The chemical problem at this site is that greasy and charged groups sit side by side. Valine, leucine and isoleucine share a surface with several carboxylates, an arginine and some glutamines, so a binder has to cover hydrocarbon without leaving polar groups stripped of water and unpartnered. The target is a thiol-disulfide isomerase/thioredoxin from Pseudoteredinibacter, possibly a single domain of it, and the binder is a nanobody. All structures and binding outcomes here are computational predictions, not experimental measurements.

Target sequence: MKRSSWLAGIVKQKSLAFLSLLILTAALGACSKDQSVELANGSDLSLNAQQILVVNYWAKWCKPCLHEIPELNRLNQQDGITVVGFDFDKHQGQELNDLIAKMKIEFPVLAGHLEPNRIHPELTRKAQALPMTYLIRIPNPESGEAVRLSKALLGPQTEVGLLAKIEKFQSQL

Starting nanobody: EVQLVESGGGLVQAGESLRLSCAASGSTSSIYVIGWYRQPPGKQREGVAAISSSGSTDYAESVKGRFAISKANAKNTVYLQMNSLRPEDTAVYYCKVFKRIHTYWGQGTQVTVSS

Structure prediction before any mutation:
Amino acid sequence: MKRSSWLAGIVKQKSLAFLSLLILTAALGACSKDQSVELANGSDLSLNAQQILVVNYWAKWCKPCLHEIPELNRLNQQDGITVVGFDFDKHQGQELNDLIAKMKIEFPVLAGHLEPNRIHPELTRKAQALPMTYLIRIPNPESGEAVRLSKALLGPQTEVGLLAKIEKFQSQL
Amino acid sequence: EVQLVESGGGLVQAGESLRLSCAASGSTSSIYVIGWYRQPPGKQREGVAAISSSGSTDYAESVKGRFAISKANAKNTVYLQMNSLRPEDTAVYYCKVFKRIHTYWGQGTQVTVSS
């Protein structure tokens, strides 16, 4: 058996490994691009399909959070903006869904067993005050840009106020 | 791709009213906010009033109760009704549109309030 036939075998193996690597990278890329989170209503939210995410930490005992809900409901109706609520007390199952209905929340709420790090790895369940809001910019997949996370916005927000903050957030390099 | 035309500026006496108009044209779908900003002589530009596509409004404290922002039925024209004008309201007034990821400014319209 000559070394040249071994080298020809190596070239075939490199071609198969290259094809396998392309298949693996394509599959991993597709999975990464289709990252999703379970919502309280049992559906999934595809994170990579979003443009602006507004992550809102709320609790039923937080009166300013309750007053903020109509503002967030209106914001969630804006094209290219999705609000995602996080129940700070982590109610689960039917109890969480009953609370969502009682509070008249019309925006997506993260499933109670999940934490905000499922939306963005730098987010935690910690909050300095409630309500607390983060902005996340999901880049165009073809841009090569990274997902961006804002600083925490502390205290109640209005729709117009959040739209102004989104404008400022998007204008930053 | 959004063009903004302001109108309605001018010279008035203190206590009088003016109505500014901002007409938006071009690619006007998905407008989030239309707002008015002003730049007083020798000062930085400051926000005055804003209205979202859902009709939510916000005002600077200095103009609350005197100014009112509104939309025309077509949603492409926004008005600023300025009542009880004061000399301190003297500024160039700019219209601004925030449309998804883009911001567009008008050229400005002068408002001068004499004492």

Numbering runs sequentially along each chain and follows no antibody scheme. In the starting model, CDR1 lies against the target's Gln78 to Ile81 stretch and helical Leu163. CDR2 faces Arg74, Gln78, Glu159 and Val160, while CDR3 meets Ile166, Glu167 and Gln170 and reaches across to Asp79. Each trial modifies the best design so far, called the parent, and is judged against it. Replacements are always in the binder.

Trial 1 combines S56N and K96E. Ser56 hydrogen bonds to the target's Arg74 and Glu159, and Lys96 forms a salt bridge with its Glu167. The pair is strongly disfavored by the calculation, and no reliable pose emerges. Putting a carboxylate opposite Glu167 is an obvious suspect, though the asparagine may contribute too.

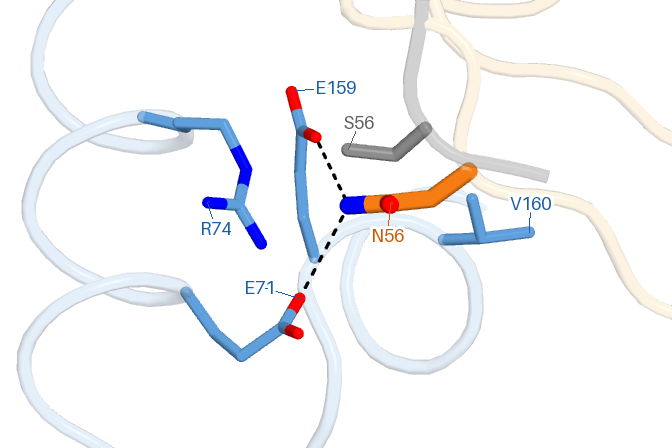
S56N near target Glu71, Arg74, Glu159 and Val160, with the old side chain gray, the new one orange and target residues blue. In every panel, a dashed line is a polar contact in that particular model; the discussion ignores those that don't recur across predictions.

Trial 2 is S30G, at a CDR1 serine that hydrogen bonds to the target's Asp79. This is predicted to be advantageous, and it becomes the parent. Gly30 has no persistent contact, but the binder's Arg100 gains a backbone hydrogen bond with target Gln170. Perhaps glycine lets the loops settle differently, which is worth more than an exposed hydrogen bond.

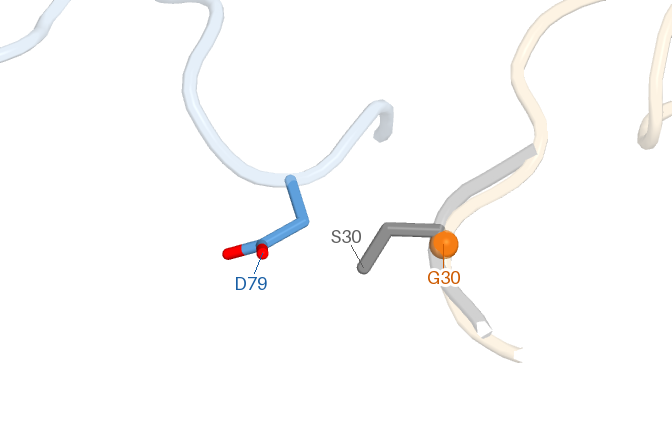
S30G beside target Asp79.

Trial 3, F98Y, adds a hydroxyl to the CDR3 ring that rests on the target's Ile166 and Glu167. The modelled interface deteriorates sharply, to the point that the binder cannot be placed with confidence. The ring probably occupies a snug space with no room or partner for a hydroxyl.

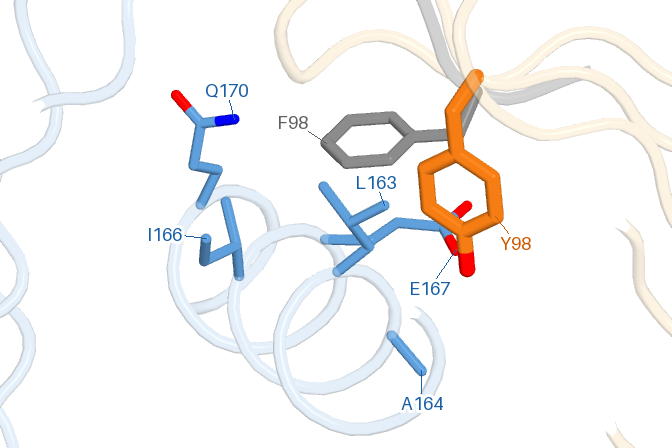
F98Y laid onto the parent's pose, with target Leu163, Ala164, Ile166, Glu167 and Gln170.

Trial 4 makes R100L. Arg100 has a salt bridge to the target's Asp79 as well as the backbone bond with Gln170. The replacement is expected to hurt a great deal. Leu100 only grazes target Gln51 and Gly80, and both polar links are gone. A short hydrocarbon is presumably a poor substitute for a long cation next to an aspartate.

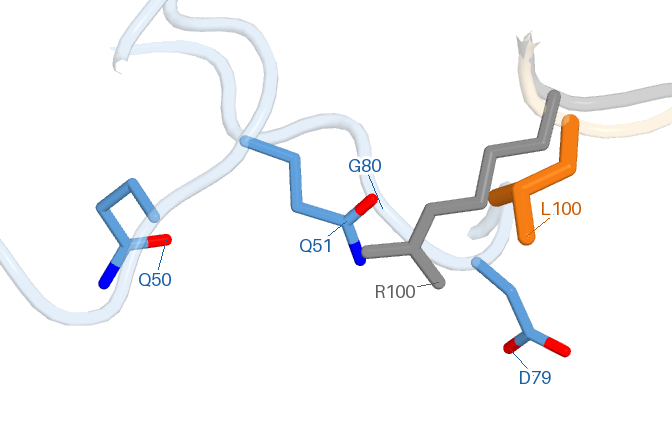
R100L with target Gln50, Gln51, Asp79 and Gly80.

Trial 5 pairs Y32L with H102N. Tyr32 lies against the target's Gln78, Asp79, Ile81 and Leu163 and hydrogen bonds to the Asp79 backbone, whereas His102 has no lasting contact. The result is computed to be very unfavorable. Leu32 keeps Gln78 and Leu163 but loses Ile81 and the hydrogen bond, and Asn102 remains out of contact. The lost reach may matter, but an indirect effect of Asn102 on CDR3 cannot be excluded.

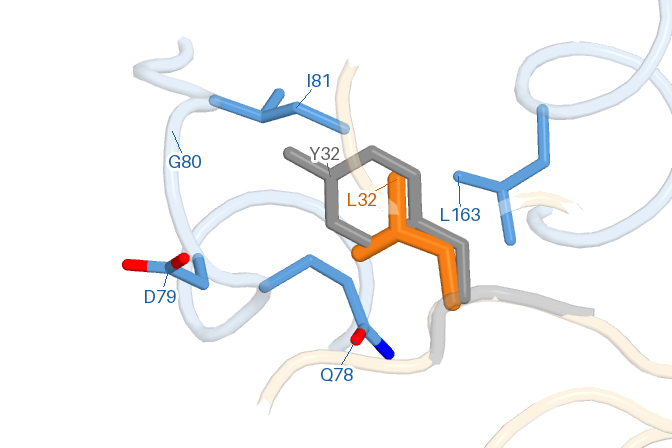
Y32L with target Gln78, Asp79, Gly80, Ile81 and Leu163.

Trial 6 introduces S52Y and S56D. Both serines hydrogen bond to the target's Glu159, and Ser56 also engages Arg74. The calculation disfavors this heavily and yields no dependable pose. Tyrosine may crowd the space, and aspartate, although it could pair with Arg74, would bring negative charge close to Glu159.

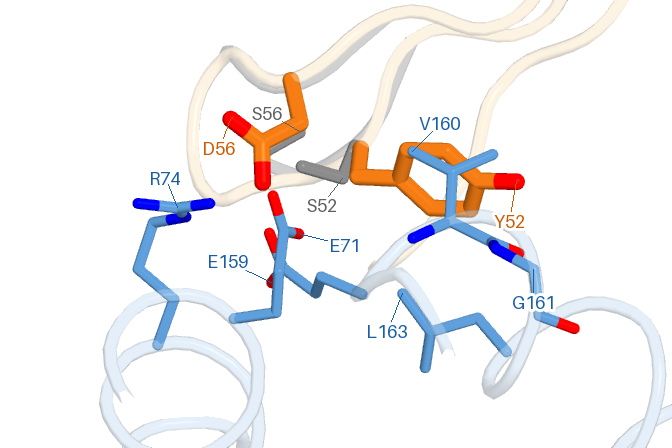
S52Y and S56D laid onto the parent's pose, with target Glu71, Arg74, Glu159, Val160, Gly161 and Leu163.

In trial 7 the replacements are S53T and D58N. Ser53 hydrogen bonds to target Gln78, and Asp58 sits against target Val160. Together they are predicted to be severely damaging, and the binder's placement becomes uncertain. Both are chemically modest, an added methyl and an acid turned amide, and the contacts do not reveal which is responsible.

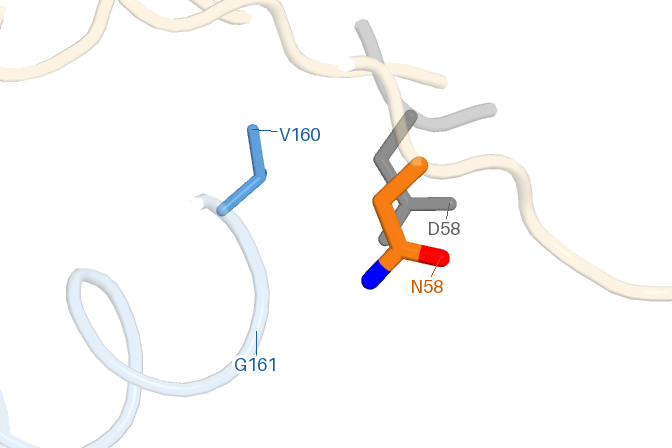
D58N near target Val160 and Gly161.

Trial 8 tests Y32L with V33L. Tyr32 spans the target's Gln78, Asp79, Ile81 and Leu163 and bonds to the Asp79 backbone. Val33, which touched Leu163 at the start, has no stable contact in this parent. The modelled interface improves, and both replacements are carried forward. Leu32 retains only Leu163, but Leu33 now covers Val160, Leu163 and Ala164. The longer side chain plausibly reaches a hydrophobic helix face that valine left open, offsetting the losses at position 32.

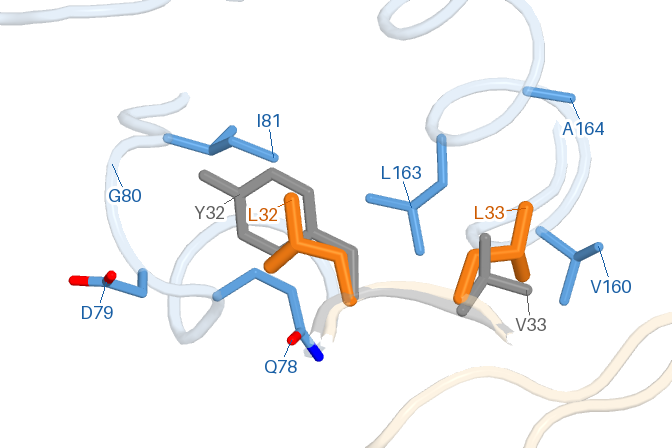
Y32L and V33L with target Gln78, Asp79, Gly80, Ile81, Val160, Leu163 and Ala164.

Trial 9 joins S54D to R100L. Ser54 hydrogen bonds to the target's Glu159, and Arg100 links to Asp79 and Gln170. This is computed to be highly unfavorable, with no trustworthy pose. R100L was already costly alone, so the aspartate's share is unknown, although it would be expected to repel Glu159.

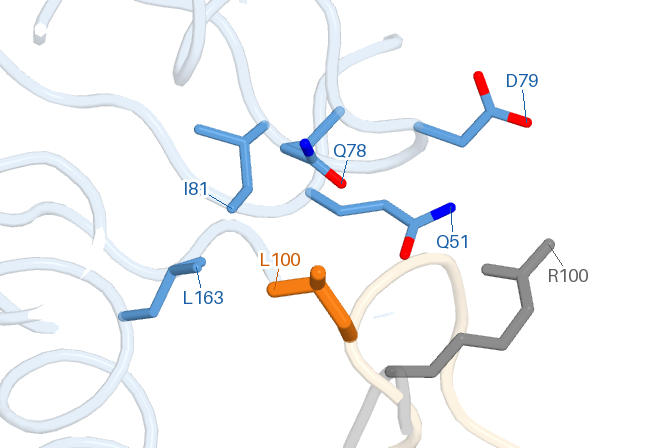
R100L with target Gln51, Gln78, Asp79, Ile81 and Leu163.

Trial 10 is D58V plus I101T. Asp58 leans on target Val160, and Ile101 brushes target Gln170. The combination is expected to hurt badly. Val58 still meets Val160, while Thr101 drifts out of contact. Those small differences hardly explain so large a drop, but they warn against assuming that a hydrophobic neighbor calls for a hydrophobic replacement.

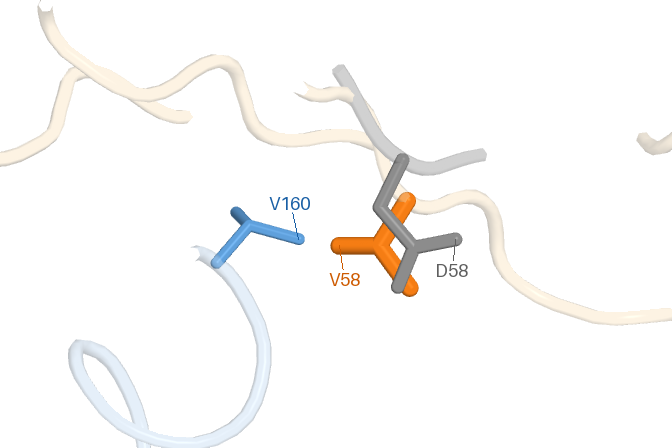
D58V against target Val160.

Trial 11 brings together S56N and R100Y. Ser56 bonds to the target's Arg74 and Glu159, and Arg100 to Asp79 and Gln170. The modelled interface deteriorates greatly. Asn56 keeps the Glu159 bond but merely rests against Arg74. Tyr100 lies on target Gln51 and Gly80 and hydrogen bonds to Gln51. These new neutral contacts apparently cannot repay the lost salt bridge and hydrogen bonds.

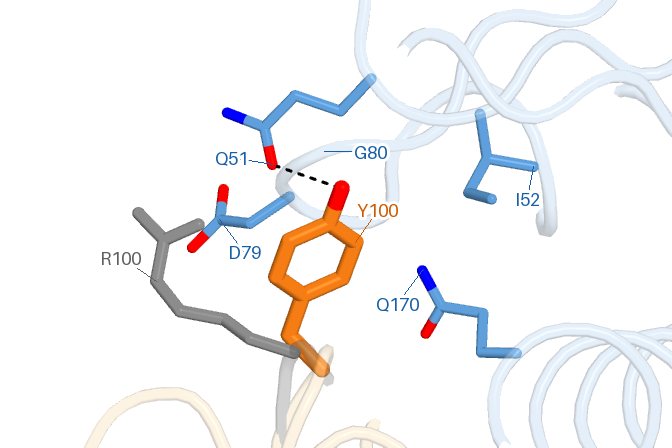
R100Y with target Gln51, Ile52, Asp79, Gly80 and Gln170.

Trial 12 makes G30D and I101V, at residues that lightly touch the target's Asp79 and Gln170, respectively. The pair is disfavored by the calculation. Val101 keeps its faint contact, while Asp30 places a negative charge near Asp79. Repulsion is the likelier cause, though it is not tested separately.

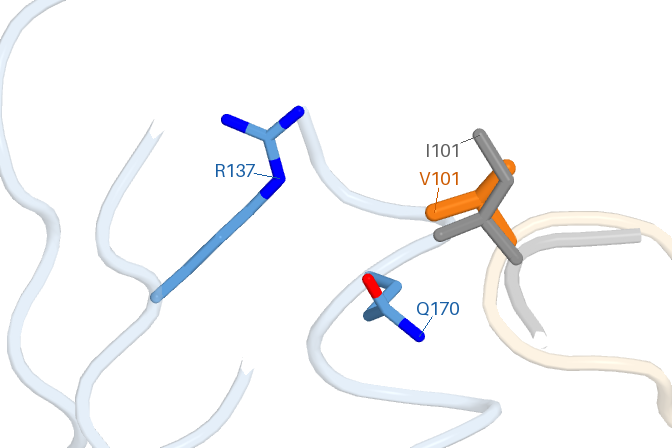
I101V with target Arg137 and Gln170.

Trial 13 trims CDR2 with S54G and T57A. Ser54 hydrogen bonds to target Glu159, and Thr57 just reaches target Val160. This is predicted to be damaging. Ala57 touches Val160 as lightly as before, but Gly54 only skims Gln78. The simplest reading is that Glu159 has lost a useful hydroxyl partner.

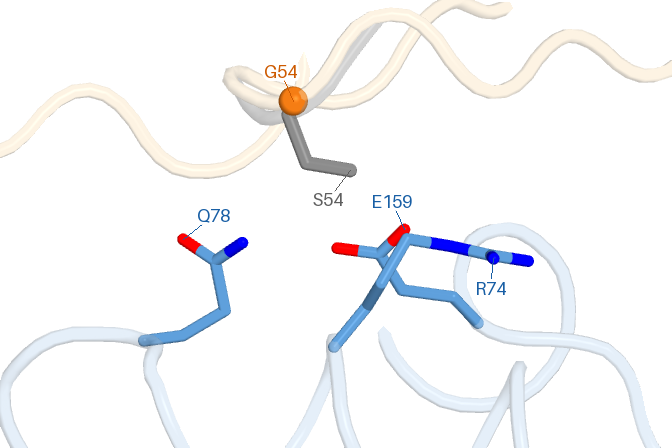
S54G with target Arg74, Gln78 and Glu159.

Trial 14 applies L32Y and I34V. Leu32 contacts only the target's Leu163, and Ile34 has no regular contact. The result is favored by the calculation and becomes the new parent. Tyr32 recovers Gln78, Ile81 and the hydrogen bond to the Asp79 backbone, now with Leu33 beside it. This suggests that trial 8 gained despite Leu32. Val34 stays off the target, though it could contribute from within the fold.

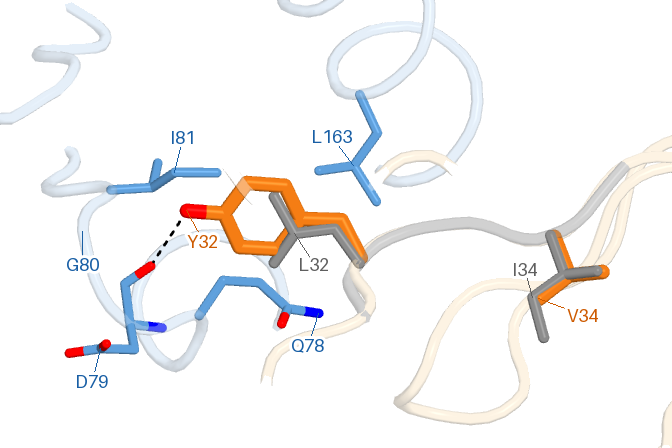
L32Y and I34V, with target Gln78, Asp79, Gly80, Ile81 and Leu163.

Trial 15 combines S54F and D58L. Ser54 touches the target's Arg74 and bonds to Glu159, while Asp58 rests on Val160. The calculation strongly disfavors the pair. Phe54 spreads over Arg74, Gln77, Gln78 and Glu159 without a hydrogen bond, and Leu58 stays on Val160. The binder's Ser56 picks up Val160 but loses its bond to Arg74, Leu33 leaves Val160, and Arg100 loses Gln170. The extra bulk seems to shift the whole binder while covering polar groups it cannot satisfy.

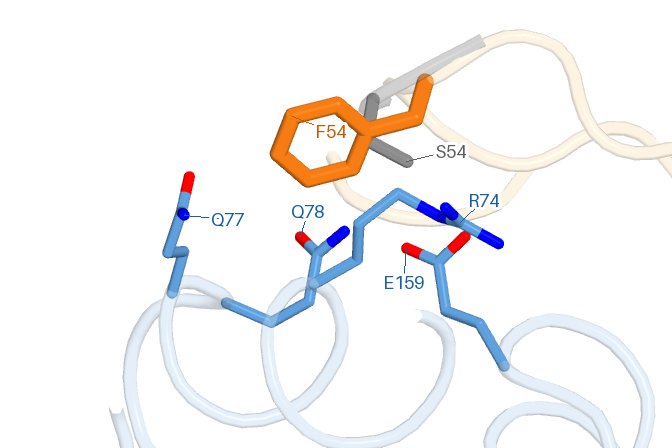
S54F with target Arg74, Gln77, Gln78 and Glu159.

Trial 16 pairs Y32Q with R100K. Tyr32 covers the target's Gln78, Ile81 and Leu163 and bonds to the Asp79 backbone, and Arg100 holds Asp79 and Gln170. The outcome is computed to be markedly unfavorable. Gln32 preserves the Gln78 contact and the hydrogen bond but gives up Ile81 and Leu163. Lys100 preserves the salt bridge but not the Gln170 bond. Keeping the links to Asp79 is apparently not enough, although the cost cannot be divided between the replacements.

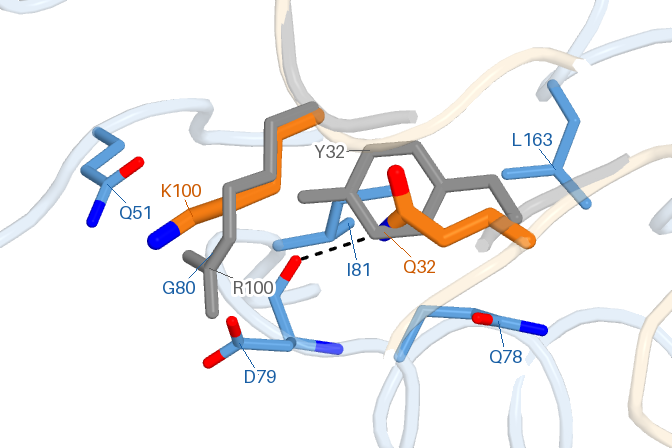
Y32Q and R100K with target Gln51, Gln78, Asp79, Gly80, Ile81 and Leu163.

Trial 17, A50G, removes a methyl that makes glancing contact with target Val160. It is expected to hurt. Gly50 no longer holds any contact, so the methyl may fill a small gap or help steady the strand leading into CDR2.

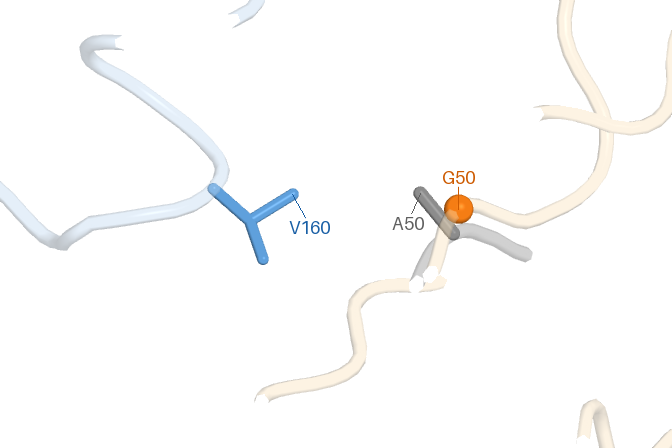
A50G near target Val160.

Trial 18 is L33S, at the leucine covering the target's Val160, Leu163 and Ala164. It is predicted to be very damaging. Ser33 scarcely reaches Leu163. The binder's Arg100 gains a hydrogen bond to target Gln51, but both it and Ile101 lose Gln170. This lone replacement supports the idea that Leu33 is a hydrophobic anchor that also helps position CDR3.

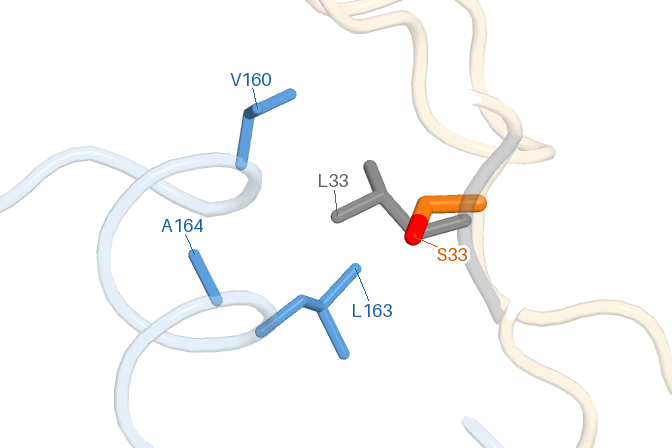
L33S with target Val160, Leu163 and Ala164.

The best design overall is the one from trial 14, which differs from the start by S30G, V33L and I34V. It is strongly favored over the starting nanobody by the calculation, and its interface is predicted with confidence.

Final nanobody: EVQLVESGGGLVQAGESLRLSCAASGSTSGIYLVGWYRQPPGKQREGVAAISSSGSTDYAESVKGRFAISKANAKNTVYLQMNSLRPEDTAVYYCKVFKRIHTYWGQGTQVTVSS

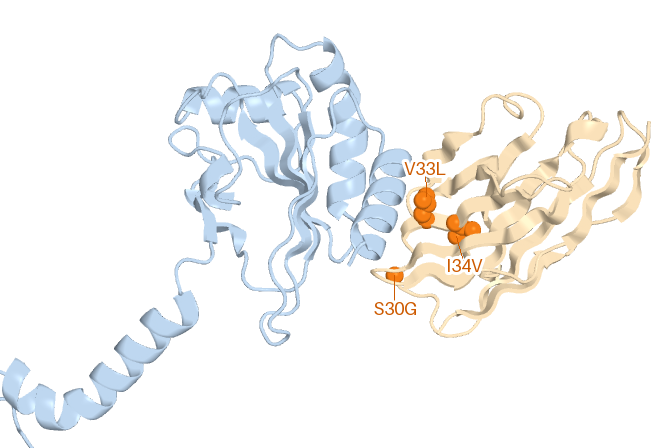
The final complex, with the target pale blue, the binder pale orange and side chains that differ from the start as orange spheres.

For this target, the predictions favor a hydrophobic center with closely fitted polar contacts around it. The binder's Leu33 covers Val160, Leu163 and Ala164, and its Phe98 lies on Leu163, Ile166 and Glu167. Tyr32 suits the boundary, since its ring can meet Ile81 and Leu163 while it hydrogen bonds to the Asp79 backbone. In CDR2, small hydroxyl side chains are preferred, with Ser52, Ser54 and Ser56 bonding to the target's Glu159, Ser56 also to Arg74, and Ser53 to Gln78. In CDR3, Arg100 pairs with Asp79 and makes a backbone hydrogen bond with Gln170, while Lys96 and Thr103 engage Glu167. Glycine at binder position 30 and alanine at 50 are favored too, and Asp58 and Ile101 are worth keeping, though they were only ever replaced in combination.

The clearest things to avoid, by these predictions, are a small polar residue at binder position 33, a hydroxyl on the ring at 98 and an uncharged residue at 100. The paired trials also argue, less directly, against bulk among the CDR2 serines and against new acids facing the target's Asp79, Glu159 or Glu167.